# Reading the interface between a minibinder and a DUF538 protein

A lone tryptophan marks this site on a DUF538 domain-containing protein from Pinidae. It lies among strands and loops that mix greasy, charged and glycine residues, facing an 81-residue helical minibinder.

Target sequence: MALEIKQENNATLVQGEGALDKAIEVIESFGLPGGLLPLQDVYEAGIVEETGEVWIKMKGEVKHYFKKADKNCIYQPLISCKMEKKKMKDIKGVKAKDMLIWVPVNEIVVDDKEPPKVHFKSIGGLSRTFPVEYYARGE

Starting binder: SKNNFSEEEYEKIKEEVKKYAKKEGLSEEGPGFRFLILIFEAGEGDMSWEEFKKRYKEIVKDPSEERLEALREIYEQVKNQ

A model of the two together, with the target as the first chain:
């Protein structure tokens, strides 16, 4: 049995100290705000450039409160998604608290409106919309 | 023992969901609003997983197996107070 998961051909992988910066750089390179995932203790991040598939590994679960959005989110140790221009889809490992329960966030999209808005889409047709600035780095 | 709600109780649930929807920018005429009501109903009553799943399918057509797995996790949260 192959003991090392072969990174899909054309994958870029960063392990250790540079992994956090790589993850944020990838998110921003697709036109999304860098604070969308308030990552902590990231020890691995990777992307398959051809497909846009991304994964991010943290040492533990992270709970974060986005003050401007007044939203609590939880990030699992493994986050994965598929990146497209201004879009993060097929998200796994991200949940937002809605009415006392944690609801999976499936897709995040930045629109072209003035000013631009970010849309968080969840199971059941739930959608949340906020100014993109609410999710800038350091927020 | 709380499988059904009086009209008064149901209207109270709808009003709370309306306040939340307005605060969060959710359309009261979209599937998300109906899903939030379903979540409240399941938490207040004795709704089974099969009933919850059936009600969800009235809101979202032809959910994938992956979506149903996520839905099950939501149901478990609602029932595991």
């Amino acid at each position: 049995m192959a003991l090392e998961i072969k990174q899909e051909n054309n994958a870029t992988l960063v392990q250790g100290e540079g992994a956090l910066d790589k993850a944020i750089e990838v998110i921003e390179s697709f036109g999304l705000p860098g604070g969308l995932l308030p990552l902590q203790d990231v020890y691995e991040a990777g992307i398959v450039e051809e497909t846009g598939e991304v994964w991010i590994k943290m040492k533990g679960e992270v709970k974060h409160y986005f003050k401007k959005a007044d939203k609590n989110c939880i990030y699992q140790p493994l986050i994965s998604c598929k990146m497209e221009k201004k879009k993060m889809k097929d998200i796994k490992g991200v949940k937002a608290k809605d009415m006392l329960i944690w609801v999976p966030v499936n897709e995040i999209v930045v629109d072209d409106k003035e000013p631009p808005k970010v849309h968080f889409k969840s199971i059941g047709g739930l959608s949340r919309t906020f100014p993109v600035e609410y999710y800038a780095r350091g927020e | 023992s709380k499988n059904n709600f009086s009209e008064e109780e149901y209207e109270k649930i709808k009003e709370e969901v309306k306040k939340y929807a307005k605060k969060e920018g959710l359309s009261e005429e979209g599937p998300g609003f109906r899903f939030l009501i379903l979540i409240f109903e399941a938490g207040e009553g004795d709704m089974s997983w099969e009933e919850f799943k059936k009600r969800y399918k009235e809101i979202v057509k032809d959910p994938s197996e992956e979506r149903l797995e996520a839905l099950r996790e939501i149901y478990e949260q609602v029932k595991n107070q």

None of these binders has been made or tested; all structures and binding effects are predictions. Each trial mutates the binder and compares it with the parent sequence, the best design so far.

## Helices 2 and 4

Trial 1. E73, in binder helix 4, forms a salt bridge with target K95. Does E73Y make a weaker binder?

Prediction: Yes, a weaker one, and the parent sequence stays. The variant cannot be placed reliably on the target. Tyrosine lacks the negative charge that pairs with lysine, a plausible cause.

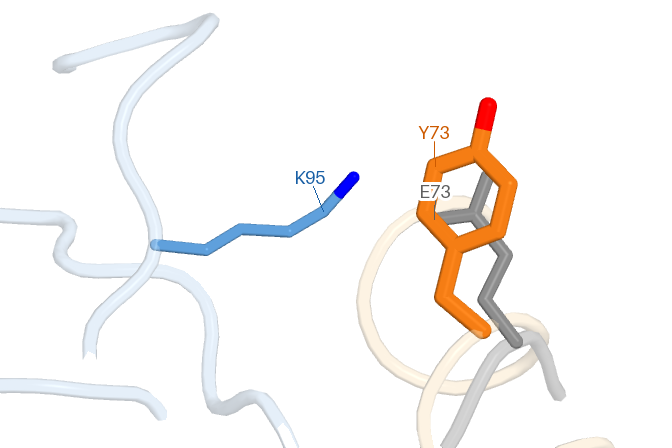
E73Y beside target K95, with the old side chain gray, the new one orange and target residues blue. The close-ups each come from a single predicted structure, whose polar contacts are dashed; the text follows the consensus of the predictions, so the two can differ.

Trial 2. L36, in helix 2, rests against target M99 and L126. True or false: L36H would impair recognition?

Prediction: True, recognition would suffer, so the mutation is dropped. No dependable bound structure emerges, but a polar ring probably suits these greasy neighbors poorly.

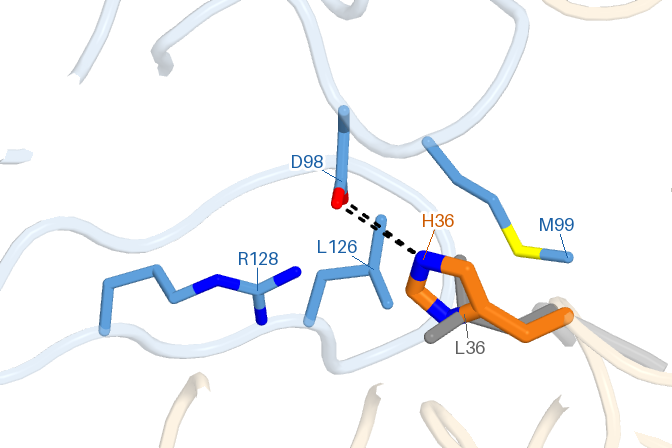
L36H with target D98, M99, L126 and R128.

Trial 3. F35, also in helix 2, covers target I123, G124 and L126. Does F35L give the target a stronger partner?

Prediction: No, a weaker one, which is set aside. Its placement is uncertain. Leucine is still hydrophobic, so the ring's size and flat shape may matter.

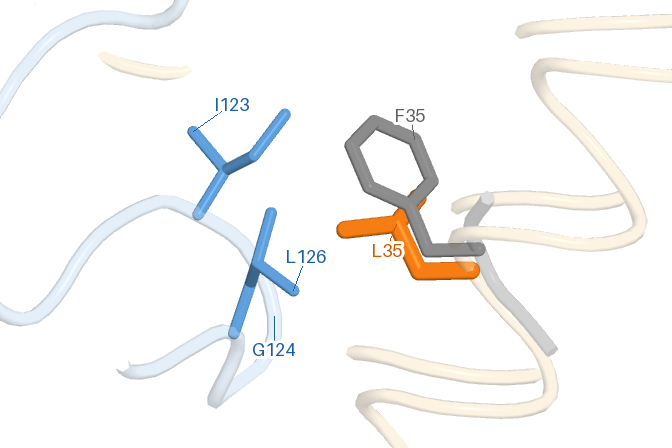
F35L with target I123, G124 and L126.

Trial 4. E73R replaces the glutamate paired with target K95. How does this variant stack up against the parent sequence?

Prediction: Far behind, and it is discarded. The complex is unresolved, but arginine would swap attraction to K95 for repulsion, which could explain why it fares worse than tyrosine.

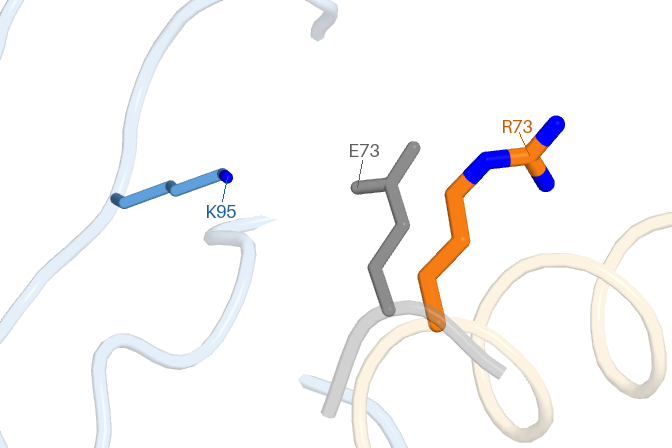
E73R beside target K95.

## The loops and neighboring helices

Trial 5. Binder loop residue L26 lies against target S127 and R128. Q77, in helix 4, contacts target I101 and W102 and hydrogen-bonds to the tryptophan's backbone. Does L26I+Q77F weaken binding?

Prediction: Yes, binding weakens, and neither mutation is kept. The binder's position is unclear. Phenylalanine cannot make glutamine's hydrogen bond, though the pair does not isolate that effect.

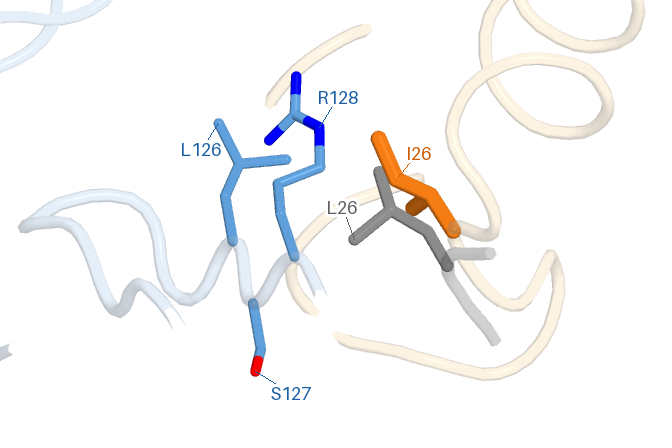
L26I with target L126, S127 and R128.

Trial 6. A70, in binder helix 4, grazes target P104 and I123, while E73 pairs with target K95. True or false: A70F+E73N would impair recognition?

Prediction: True, and severely, so the parent sequence stands. There is no trustworthy model of the complex. Crowding by the new ring, loss of the charge, or both could be responsible.

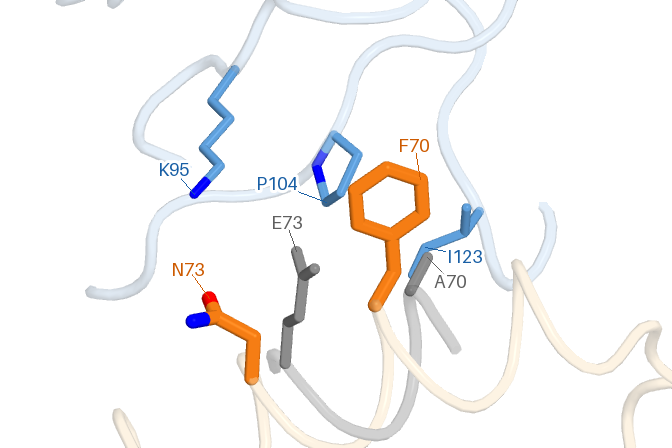
A70F+E73N with target K95, P104 and I123.

Trial 7. V60, in a binder loop, leans on target G124. Does V60G yield a stronger partner?

Prediction: No, a weaker one, and valine stays. The variant finds no convincing position. Glycine probably removes the contact and loosens the loop.

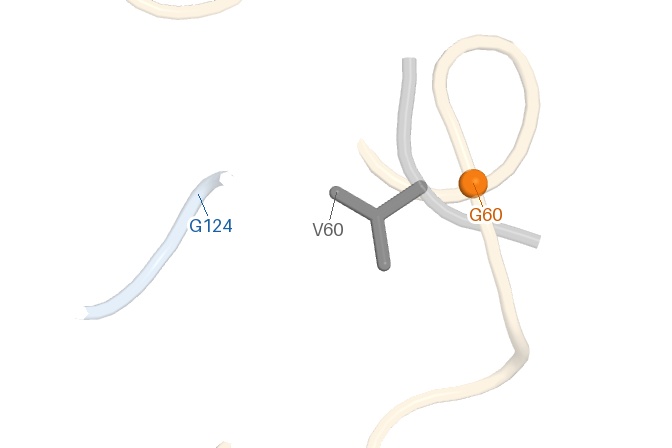
V60G beside target G124.

Trial 8. F35 covers target I123, G124 and L126, and E73 pairs with target K95. How does F35K+E73Q compare with the parent sequence?

Prediction: Far behind; both mutations are dropped. The bound arrangement is uncertain. Placing a charge on a greasy patch and neutralizing a salt bridge could each contribute.

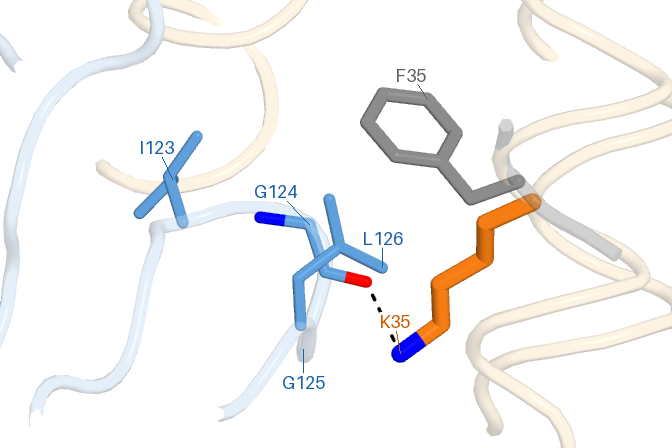
F35K with target I123, G124, G125 and L126.

## Along helix 4 and across to helix 2

Trial 9. V78, late in helix 4, presses against target I101. Does V78A make a weaker binder?

Prediction: Not weaker; stronger, in fact, and it becomes the parent sequence. Alanine only brushes I101, but binder E24 and G32 gain backbone hydrogen bonds with target T129 and G124, and binder V17 reaches target M99. The E24 salt bridge to target R128 goes, as do binder L36's contact with M99 and binder Y56's with target I123. The smaller, helix-favoring residue may let the binder settle differently.

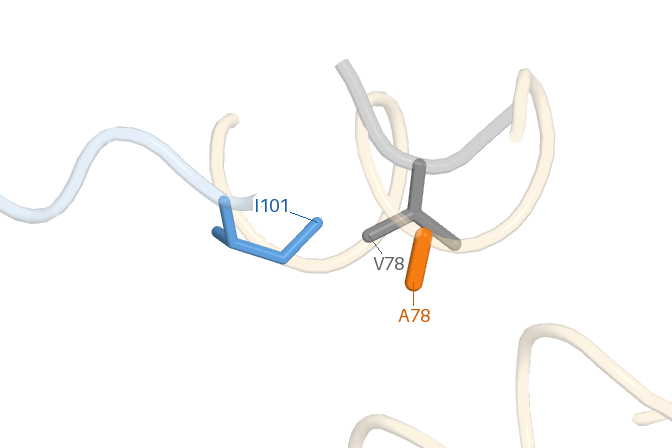
V78A beside target I101.

Trial 10. R67, in helix 4, lies against target I123. True or false: R67E would impair recognition?

Prediction: False; recognition would improve, and R67E is carried forward. Glutamate still touches I123. Binder V17 leaves target M99, and binder E24 no longer sits near the like-charged target D98. The local contacts do not explain the gain, though negative charge may suit a site with several lysines.

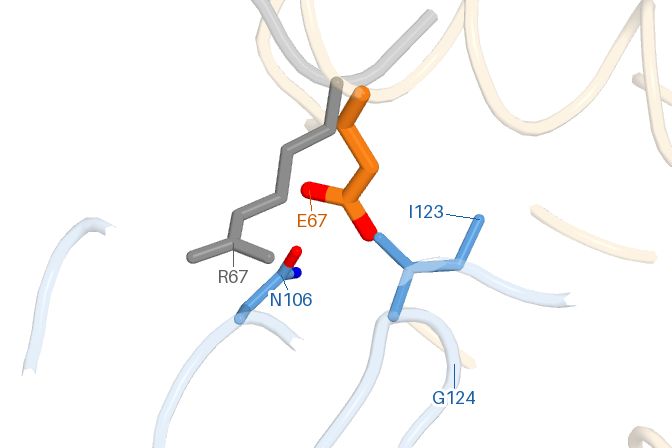
R67E with target N106, I123 and G124.

Trial 11. L36 now contacts target L126, and E67 contacts target I123. Does L36V+E67I give a stronger partner?

Prediction: No, a much weaker one, which is rejected. It cannot be positioned with confidence. Valine may fall short of L126, and isoleucine removes the acid. Both are also β-branched, which helices tend to disfavor.

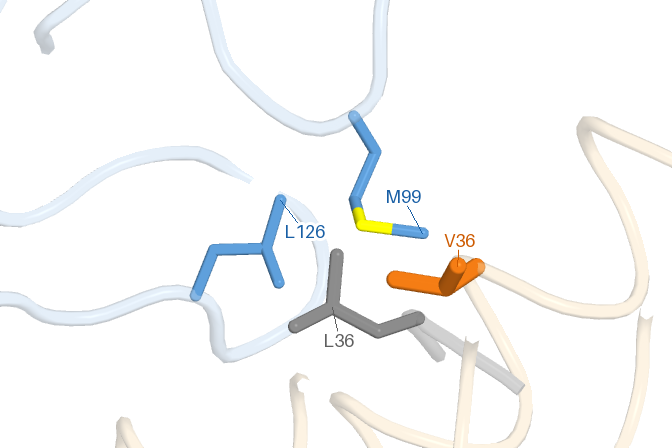
L36V with target M99 and L126.

Trial 12. E66, in helix 4, forms a salt bridge with target K92. How does E66N stack up?

Prediction: Roughly level, so the parent sequence is retained. Asparagine makes only glancing contact with K92. The salt bridge seems to add little, perhaps because water competes for both charges.

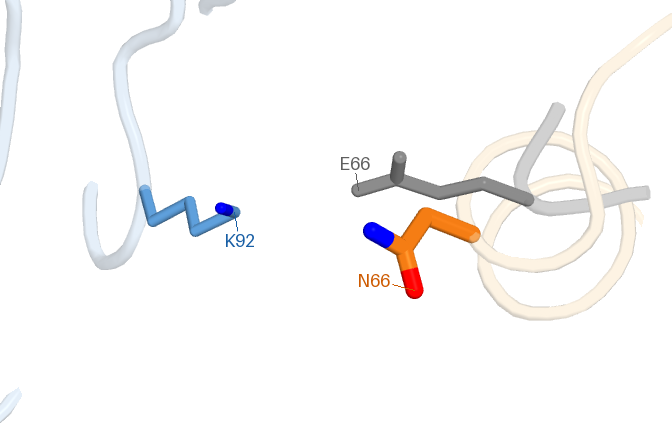
E66N beside target K92.

## Helices 1, 2 and 4

Trial 13. E24, in helix 1, forms a salt bridge with target K71, touches target R128 and shares a backbone hydrogen bond with target T129. G32, in helix 2, has a backbone bond to target G124. Does E24Q+G32L weaken binding?

Prediction: Yes, greatly, and neither mutation is kept. Q24 merely skims target S127 and R128, while L32 meets target L126. The salt bridge and both backbone bonds vanish. Binder F40 and V60 lose target M99 and G124, and binder I74 trades target V103 for P104. Lost charge, added bulk, or both may disturb the close fit.

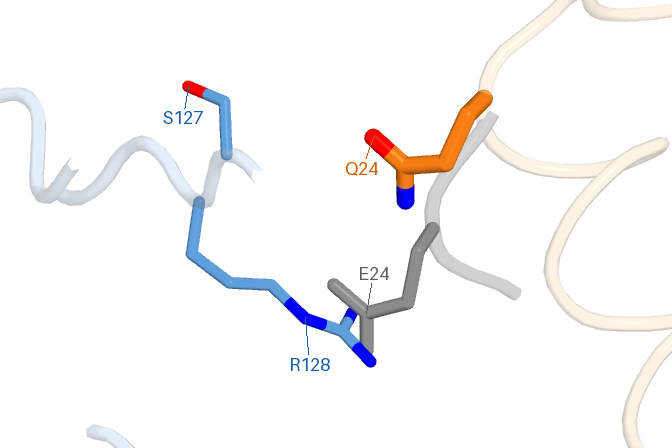
E24Q with target S127 and R128, the old binder overlaid on the new pose.

Trial 14. F40, in helix 2, rests on target M99, and binder A70 grazes target P104 and I123. True or false: F40M+A70Q would impair recognition?

Prediction: False; recognition would improve, making this the parent sequence. M40 keeps the M99 contact, while Q70 lies against P104 and I123 and hydrogen-bonds to target N106. Binder V17 regains M99. The costs include binder F35's contact with target L126, the E73 salt bridge, and binder E24's renewed closeness to target D98. Glutamine's reach is an appealing explanation, but neither mutation is tested alone.

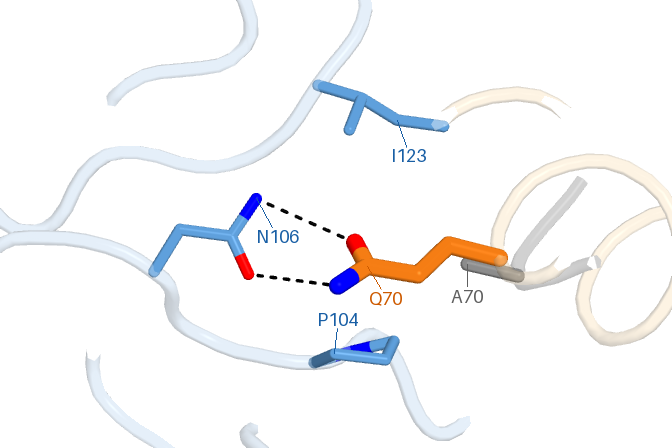
A70Q with target P104, N106 and I123.

Trial 15. Y20, in helix 1, hydrogen-bonds to target K71 and D98 and touches D98 and M99. Loop residue L26 now only skirts target G125, L126 and S127. Does Y20V+L26I give a stronger partner?

Prediction: Yes, a stronger one, and both mutations carry forward. V20 keeps only M99, and I26 lightly brushes target L126, S127 and R128. Binder P31, Y56 and I74 gain contacts with target G125, I123 and I101, respectively, while binder V17, K23 and G32 lose some. Better packing elsewhere may outweigh the lost hydrogen bonds. L26I also appears in trial 5's weaker pair, so its own effect is unknown.

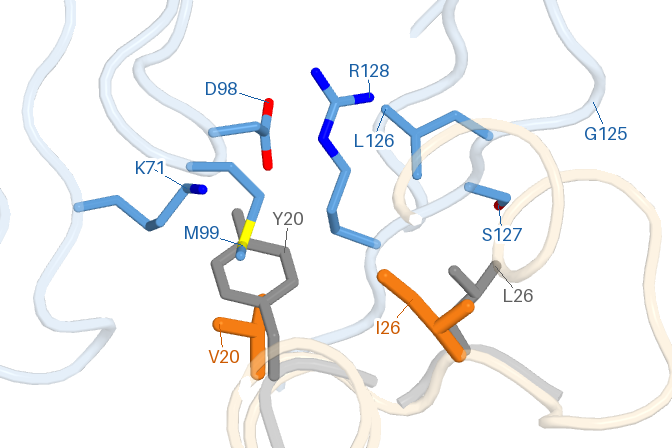
Y20V+L26I with target K71, D98, M99, G125, L126, S127 and R128.

Trial 16. Binder L71, in helix 4, contacts target I123. Q77 touches target I101 and W102 and bonds to the W102 backbone. How does L71W+Q77M compare with the parent sequence?

Prediction: Far behind, so it is discarded. W71 still meets I123, but M77 hardly reaches W102, and the binder shifts. Binder V20 moves from target M99 to L100, and binder K23 loses its salt bridge with target D70. Tryptophan's bulk or the missing hydrogen bond could drive the shift.

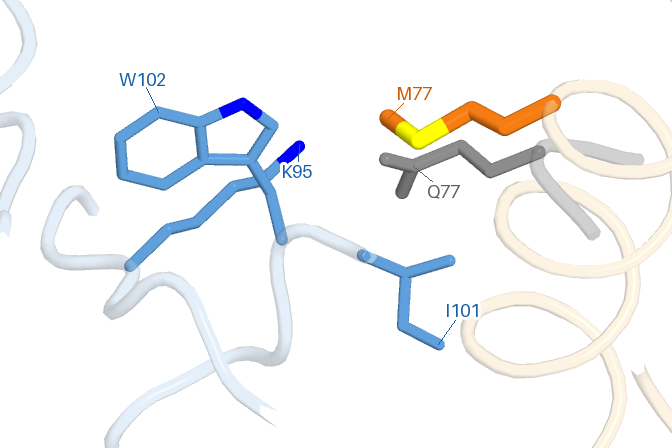
Q77M with target K95, I101 and W102.

Trial 17. E67 lies against target I123. Does E67R make a weaker binder?

Prediction: Yes, a weaker one, and glutamate stays. Arginine also touches I123. Binder E24 regains its salt bridge with target R128, while binder I74 loses target V103. The outcome agrees with trial 10, suggesting a charge preference that direct contacts do not explain.

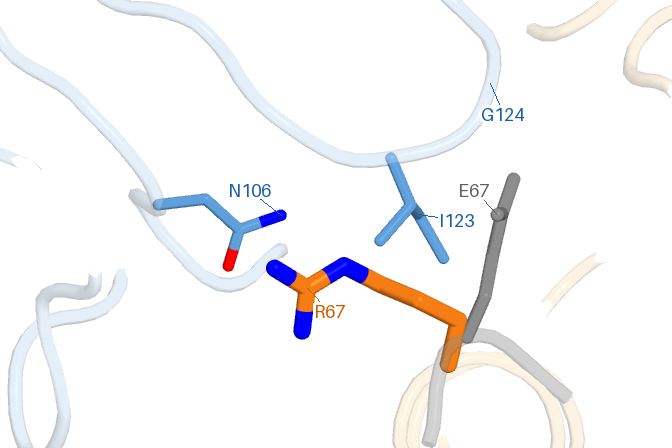
E67R with target N106, I123 and G124.

## The whole interface

The best design comes from trial 15 and carries Y20V+L26I+F40M+R67E+A70Q+V78A. It is predicted to bind far better than the start, with a confidently modelled interface.

Final binder: SKNNFSEEEYEKIKEEVKKVAKKEGISEEGPGFRFLILIMEAGEGDMSWEEFKKRYKEIVKDPSEEELEQLREIYEQAKNQ

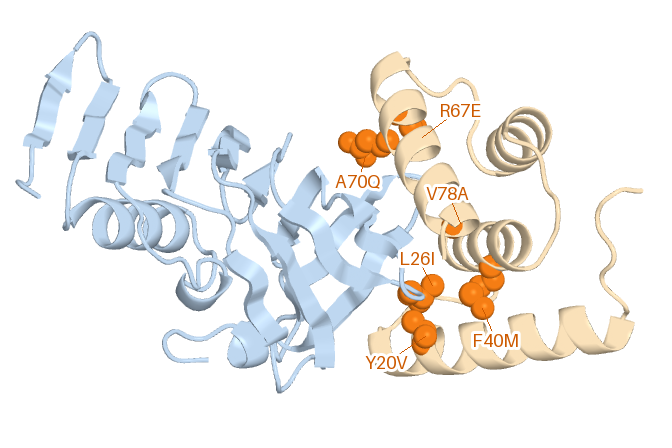
The final complex, with the target pale blue, the binder pale orange and side chains that differ from the start as orange spheres.

The predictions favor hydrophobic cover around target I123, G124 and L126. On the binder, that means phenylalanine at 35, leucine at 36 and valine at 60, with L71 and I74 also meeting I123. Modest greasy side chains, V20 and M40, suit target M99, though each arrives in a pair. Near target I101, alanine at binder position 78 is preferred to valine.

Around this core, the predictions favor glutamate at 73, facing target K95, and glutamate over arginine at 67. The acid at 66 appears dispensable. Evidence from paired mutations supports glutamine at 70 and 77, bonding to target N106 and the W102 backbone, and keeping binder E24 opposite target K71.

The changes to avoid, by these predictions, are a polar ring at 36, a smaller side chain at 35 or 60, and a positive charge at 67 or 73. Added bulk at binder positions 32 or 71 and a ring at 70 or 77 are also suspect, though none is tested alone.